# Fitting a nanobody to a PIN domain protein

The site on this target, a PIN domain-containing protein from the Bacteroidota/Chlorobiota group, is largely helical and mixes greasy side chains with charged ones. The chemical problem at such a surface is to displace water while leaving buried polar groups with suitable partners. All structures and outcomes here were predicted by computation, not measured.

Target sequence: MPEVYLDTDVAFDIISKRSPYFETSVKLIDLFLKNKIELLFGECSLGNLFYLTFEIYKLEDSTKLLEDFTASCKIISGGKTALREALRSEFHDKEDALQYYTALNYGADYFITRNVKDYKKATENLQVLTPMEFLNSF

Starting nanobody: QVQLVESGGGLVQAGGSLRLSCAASGITISKLSMAWYRQDPGKQRALVARIDTEGDTIYDDSVKGRFTISRDNAKNTVHLQMNSLKPEDTAVYYCNADLILGYVEYWGQGTQVTVSS

The two are predicted to dock like this:
Amino acid sequence: MPEVYLDTDVAFDIISKRSPYFETSVKLIDLFLKNKIELLFGECSLGNLFYLTFEIYKLEDSTKLLEDFTASCKIISGGKTALREALRSEFHDKEDALQYYTALNYGADYFITRNVKDYKKATENLQVLTPMEFLNSF
Amino acid sequence: QVQLVESGGGLVQAGGSLRLSCAASGITISKLSMAWYRQDPGKQRALVARIDTEGDTIYDDSVKGRFTISRDNAKNTVHLQMNSLKPEDTAVYYCNADLILGYVEYWGQGTQVTVSS
Repeated sequence: MPEVYLDTDVAFDIISKRSPYFETSVKLIDLFLKNKIELLFGECSLGNLFYLTFEIYKLEDSTKLLEDFTASCKIISGGKTALREALRSEFHDKEDALQYYTALNYGADYFITRNVKDYKKATENLQVLTPMEFLNSF
Repeated sequence: QVQLVESGGGLVQAGGSLRLSCAASGITISKLSMAWYRQDPGKQRALVARIDTEGDTIYDDSVKGRFTISRDNAKNTVHLQMNSLKPEDTAVYYCNADLILGYVEYWGQGTQVTVSS
């Protein structure tokens, strides 16, 4: 079963149901519910997700939304190893790097982000795709 | 075609017990938050108990210590063990399956529970 890492922006698209990403979010959730994929999210990014949900957008029913989302994911951790790799990487955005190496070291099959271009220098067997690119491969 | 089918309701004396069952078909419940709701005449459905995919539970305060929600993912079923029943527990009880606040939501047809004094 493919294990799919969701970056913070994609995770927030799902939680908030925001346009124009709603249709792809529905399709990702449908694959998960049909046991076609497993969802991964990094512990390293929970603080950002909480900040977006509770403080920036102040979503209605934020606690239930986060409970439901995090219960649907495996929450994974990269520890010092992923941290060191991220800091030493060629990534422009080191927070993106931290998510990437957390996913890579866990053994994720895919890394899903809206901003694939920031990951072009990533060279390993972890494929980096947009939600639409990933859905088109099914 | 997803279906949730409740059973186990009926008439019971105060202080008695009932066990409600919810059988799911057309979907695998292992990835869903499952819940029991109740509906009183003229009111909206209210949460009674919820169990998430990891087995963590939430109960309405009026039923804590008397009701127990459980799930059996292998049989694709959810149960509500209702002990020490009171006349105030009289309602239609609905099985609910939900993920991420309404992306996917299913309801059963409901089962009547009537508690006589």

Residues are numbered sequentially along each chain, not by an antibody scheme. Each trial mutated the best nanobody so far, called the parent sequence. The starting design could not be placed on the target with confidence.

## Trial 1: Y103E

Y103E replaced an aromatic CDR3 residue, which had no reliable contacts, with an acid. The variant ranked lower than the parent sequence and was dropped. It too lacked a dependable binding mode, so no contact explained the decline.

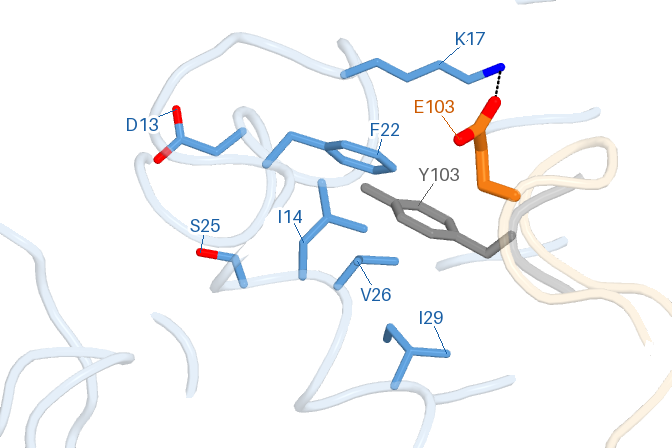
Y103E with target I14, K17 and F22; close-ups show the old side chain in gray, the new in orange and target residues in blue. Dashes in these pictures mark polar contacts in a single prediction; only those that persist from model to model count as bonds in the text.

## Trial 2: K31E/L32Q

K31E/L32Q reversed a charge and made a leucine polar in CDR1, where neither residue had known partners. The pair scored below the parent sequence and was discarded. Placement remained uncertain, and the two effects could not be separated.

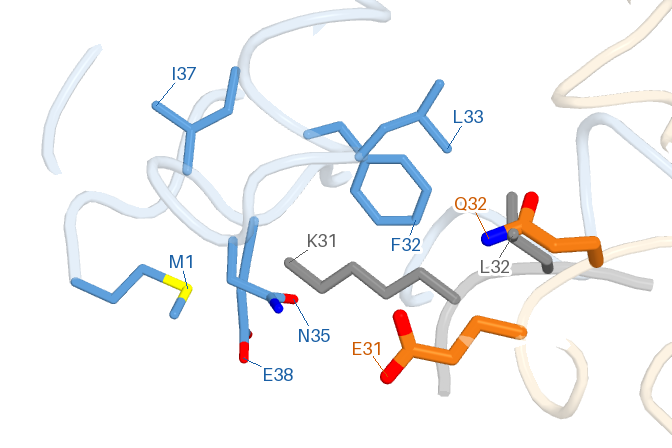
K31E/L32Q with target F32, L33 and E38.

## Trial 3: R50K/G102S

R50K/G102S exchanged one base for another in CDR2 and added a hydroxyl in CDR3, both at positions without established contacts. The ranking was essentially unchanged. No clear complex emerged, and the parent sequence stayed.

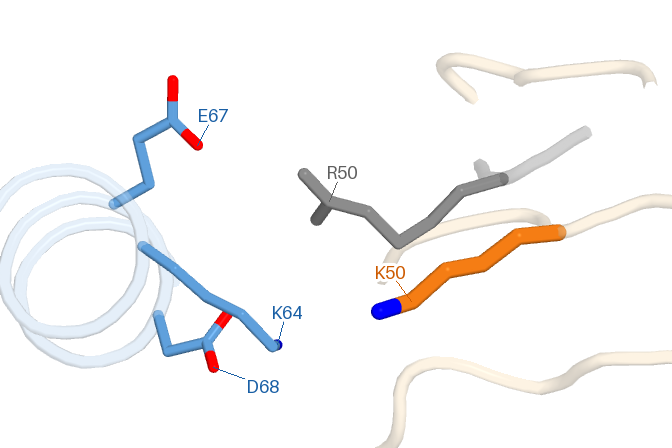
R50K with target K64, E67 and D68.

## Trial 4: D98R

D98R turned a CDR3 acid with no assigned partner into a long base. The variant was predicted to bind more weakly and was set aside. Without a trustworthy structure, the cause remained unknown.

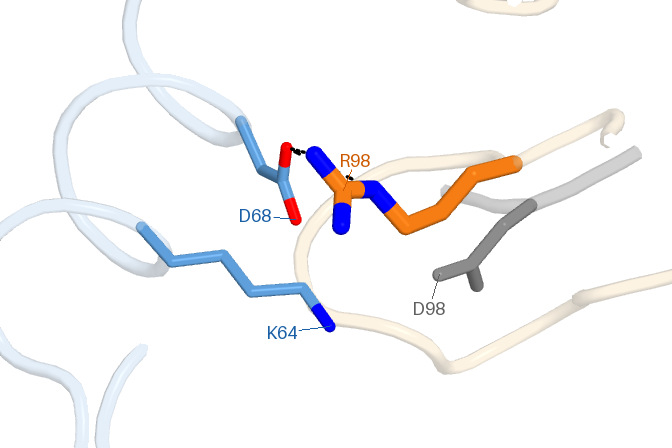
D98R with target K64 and D68.

## Trial 5: L32M

L32M substituted a flexible, unbranched side chain for the CDR1 leucine, whose contacts were still undefined. It scored level with the parent sequence and was not kept. The nanobody's position was still unresolved.

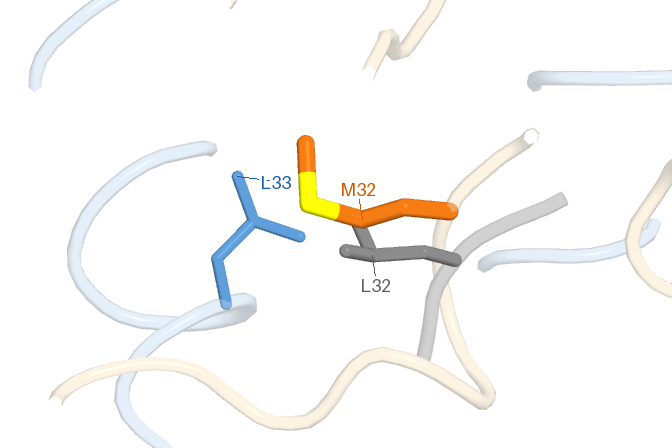
L32M with target L33.

## Trial 6: L99V

L99V shortened a CDR3 leucine that had no dependable contacts. The ranking hardly moved, and the parent sequence was retained. With neither design reliably docked, this said little about the side chain needed here.

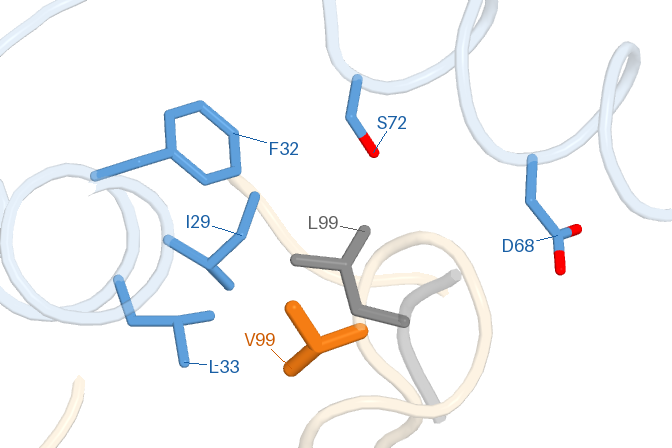
L99V with target I29, L33 and D68.

## Trial 7: Y103G

Y103G removed the CDR3 tyrosine side chain, still without known partners. The variant ranked alongside the parent sequence and was not adopted. It also failed to settle on the target, although losing the ring evidently cost less than replacing it with glutamate.

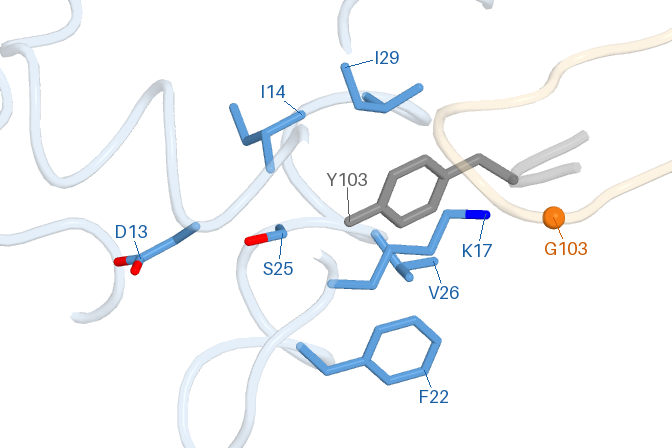
Y103G with target I14, K17 and F22.

## Trial 8: L101I

L101I moved the branch of a CDR3 side chain closer to the backbone; the leucine had no established contacts. The modelled interface improved, and this became the parent sequence.

For the first time the complex was well defined. Binder I101 nestled among target I14, I29, L65 and F69, and also touched D68. Since leucine and isoleucine are equal in size and similarly greasy, shape was the likely difference: isoleucine may have fitted this hydrophobic pocket better or restrained the loop usefully.

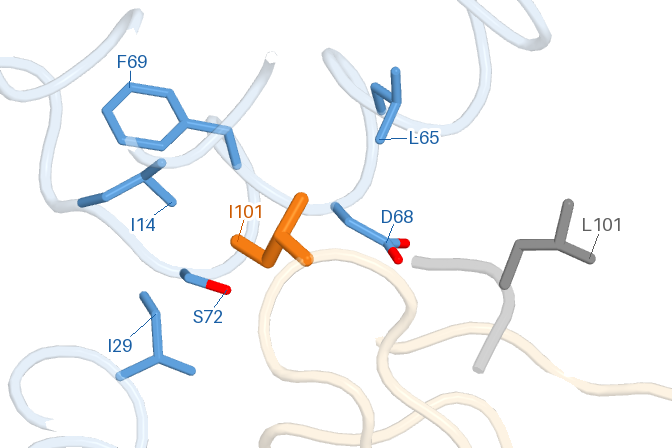
L101I, with the old binder laid onto the new pose, among target I14, I29, L65, D68 and F69.

## Trial 9: L32I

L32I made the same isomer swap in CDR1, where the leucine only grazed target L33. The mutation was predicted to stabilize the complex and was carried forward.

Binder I32 rested properly against target L33. Nearby, binder T28 gained a backbone-to-backbone hydrogen bond with L33, while binder K31 gave up its contact with L33 and hydrogen-bonded to the backbone of target I37. The β-branched residue probably seated the whole loop better, something methionine had been tested for only before a defined complex existed.

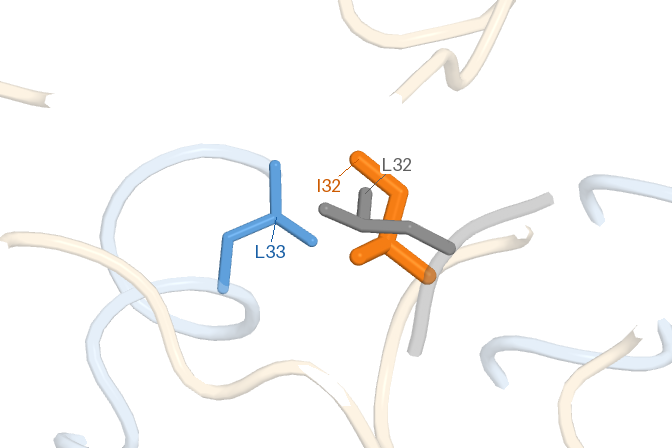
L32I with target L33.

## Trial 10: I32W/I101M

I32W/I101M put a bulky ring in place of the isoleucine against target L33, and an unbranched chain in place of the one in the pocket around target I14 and F69. The variant ranked far lower and was rejected.

The model no longer placed the nanobody reliably. Both replacements were hydrophobic, suggesting that greasiness without the proper shape was insufficient, though either could have been responsible.

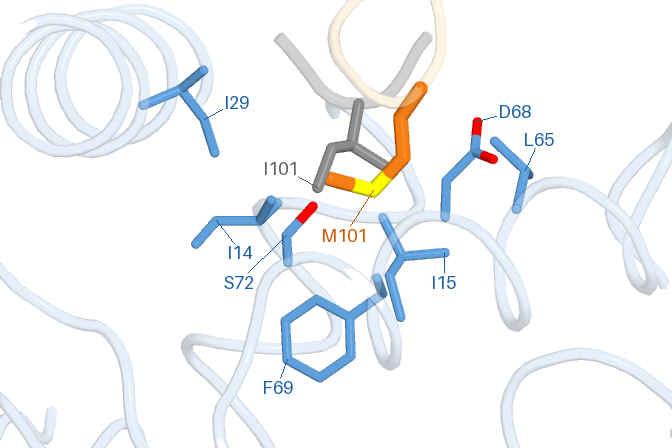
I101M with target I14, I29, L65 and F69.

## Trial 11: L99F/I101N

L99F/I101N enlarged the CDR3 leucine that lay against target L33 and D68, and made the pocket residue polar. The modelled interface deteriorated, so the parent sequence stayed.

Binder F99 touched target I29, L33 and S72, while N101 lost the pocket contacts and made only a backbone hydrogen bond to target K17. Binder T28 gained a hydrogen bond to target N35, and Y103 reached target I14 and S25. However, binder K31 lost its bond to target I37, and I100 left target K64. The rearrangement probably could not repay the loss of isoleucine's burial, but neither mutation was tested alone.

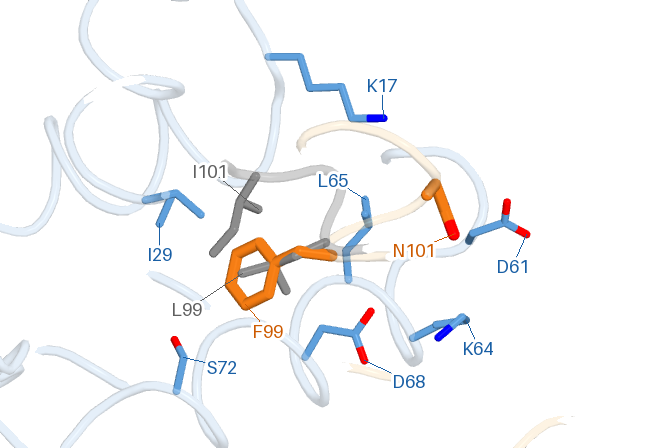
L99F/I101N, with the old binder laid onto the new pose, near target K17, I29, L65 and S72.

## Trial 12: K31R

K31R altered a well-connected CDR1 residue. The lysine formed a salt bridge with target E38, hydrogen-bonded to N35 and the backbones of F32 and I37, and leaned on F32. The variant was predicted to bind more tightly and became the parent sequence.

Arginine kept all these interactions and added close contact with target N35. Its broad guanidinium group, with several hydrogen-bond donors, plausibly suited this cluster of acceptors better. The gain came even though binder D98 now sat near the like-charged target D68.

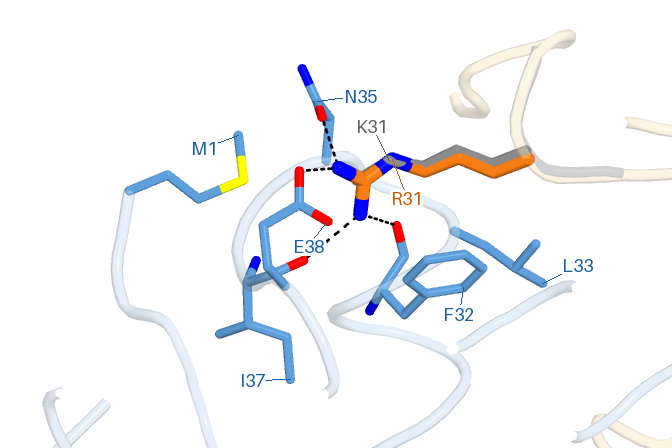
K31R with target F32, N35, I37 and E38.

## Trial 13: L99V/I101D

L99V/I101D trimmed the leucine touching target L33 and D68 and put an acid in place of the pocket isoleucine. The pair scored far below the parent sequence and was discarded.

Binder V99 touched only target D68. D101 abandoned the pocket for a salt bridge with target K17, which left it near the negatively charged target D61. Binder I100 lost its side-chain contacts with target K64 and L65, and Y103 lost its contact with K17. A salt bridge was apparently a poor exchange for hydrophobic burial. Valine may have contributed too, since its earlier neutral result came without a defined complex.

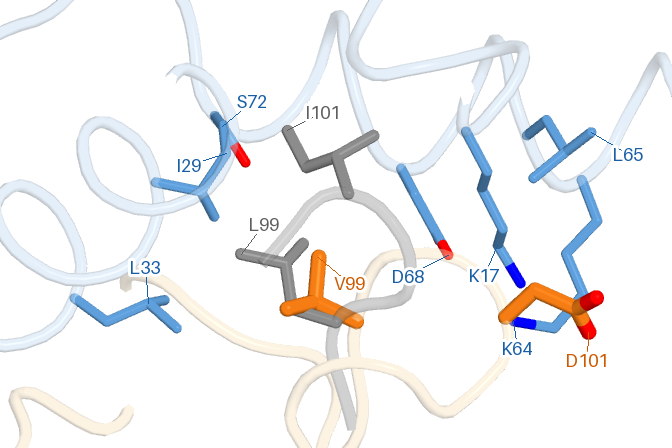
L99V/I101D, with the old binder laid onto the new pose, near target K17, L33, L65 and D68.

## Trial 14: I29V/I100A

I29V/I100A shrank two binder isoleucines. I29, in CDR1, had no persistent target contact. I100, in CDR3, lay against target K64, L65 and D68 and hydrogen-bonded through its backbone to K17 and D68. The variant ranked higher and was adopted.

Binder V29 still had no lasting partner. A100 kept the backbone bonds and the K64 contact but no longer rested on L65 or D68. This suggested that the backbone mattered more than side-chain bulk at position 100. The contacts did not explain the gain, which could have come from either mutation.

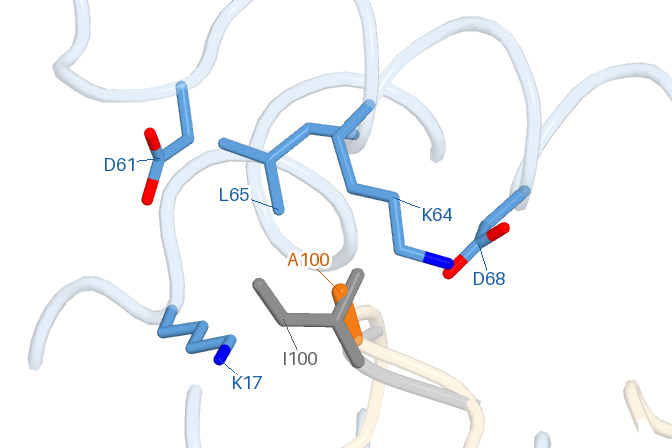
I100A with target K17, K64, L65 and D68.

## Trial 15: G26L/Y103N

G26L/Y103N added a side chain to a CDR1 glycine that just brushed target K34, and replaced the CDR3 tyrosine lying against target F22 with a small amide. The pair was predicted to stabilize the complex and was kept.

Binder L26 leaned on target K34, probably along the lysine's hydrocarbon stem. N103 retained contact with target F22 and both touched and hydrogen-bonded to K17. Either addition could account for the improvement.

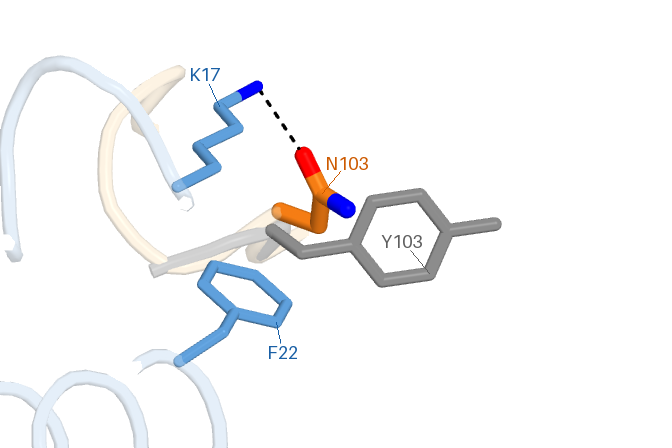
Y103N with target K17 and F22.

## The final design

The best design carried G26L/I29V/K31R/L32I/I100A/L101I/Y103N. It ranked far higher than the start and had a confidently predicted interface.

Final nanobody: QVQLVESGGGLVQAGGSLRLSCAASLITVSRISMAWYRQDPGKQRALVARIDTEGDTIYDDSVKGRFTISRDNAKNTVHLQMNSLKPEDTAVYYCNADLAIGNVEYWGQGTQVTVSS

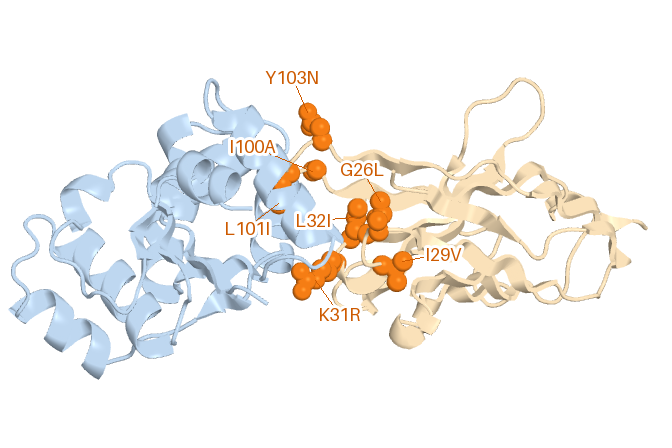
The final complex, with the target in pale blue, the binder in pale orange and side chains that differ from the start as orange spheres.

## What this target wants

The predictions favored an interface carried by CDR1 and CDR3 around two hydrophobic features. One was the pocket of target I14, I29, L65 and F69, best served by isoleucine at binder position 101. The other was target L33, surrounded by binder I27, I32, L99 and V104 and hydrogen-bonded to the backbone of T28. Isoleucine outperformed leucine at both 32 and 101.

Among polar contacts, the models preferred arginine at binder 31, facing target E38, N35 and nearby backbone carbonyls. Alanine sufficed at binder 100, whose backbone bonded to target K17 and D68. Leucine at 26 and asparagine at 103 were favored as a pair.

The predictions argued against polar or charged residues at binder 101, against tryptophan at 32 combined with methionine at 101, and against replacing L99 with phenylalanine or valine once the complex had formed. These warnings all came from double mutants, so they apply most firmly to the combinations tested.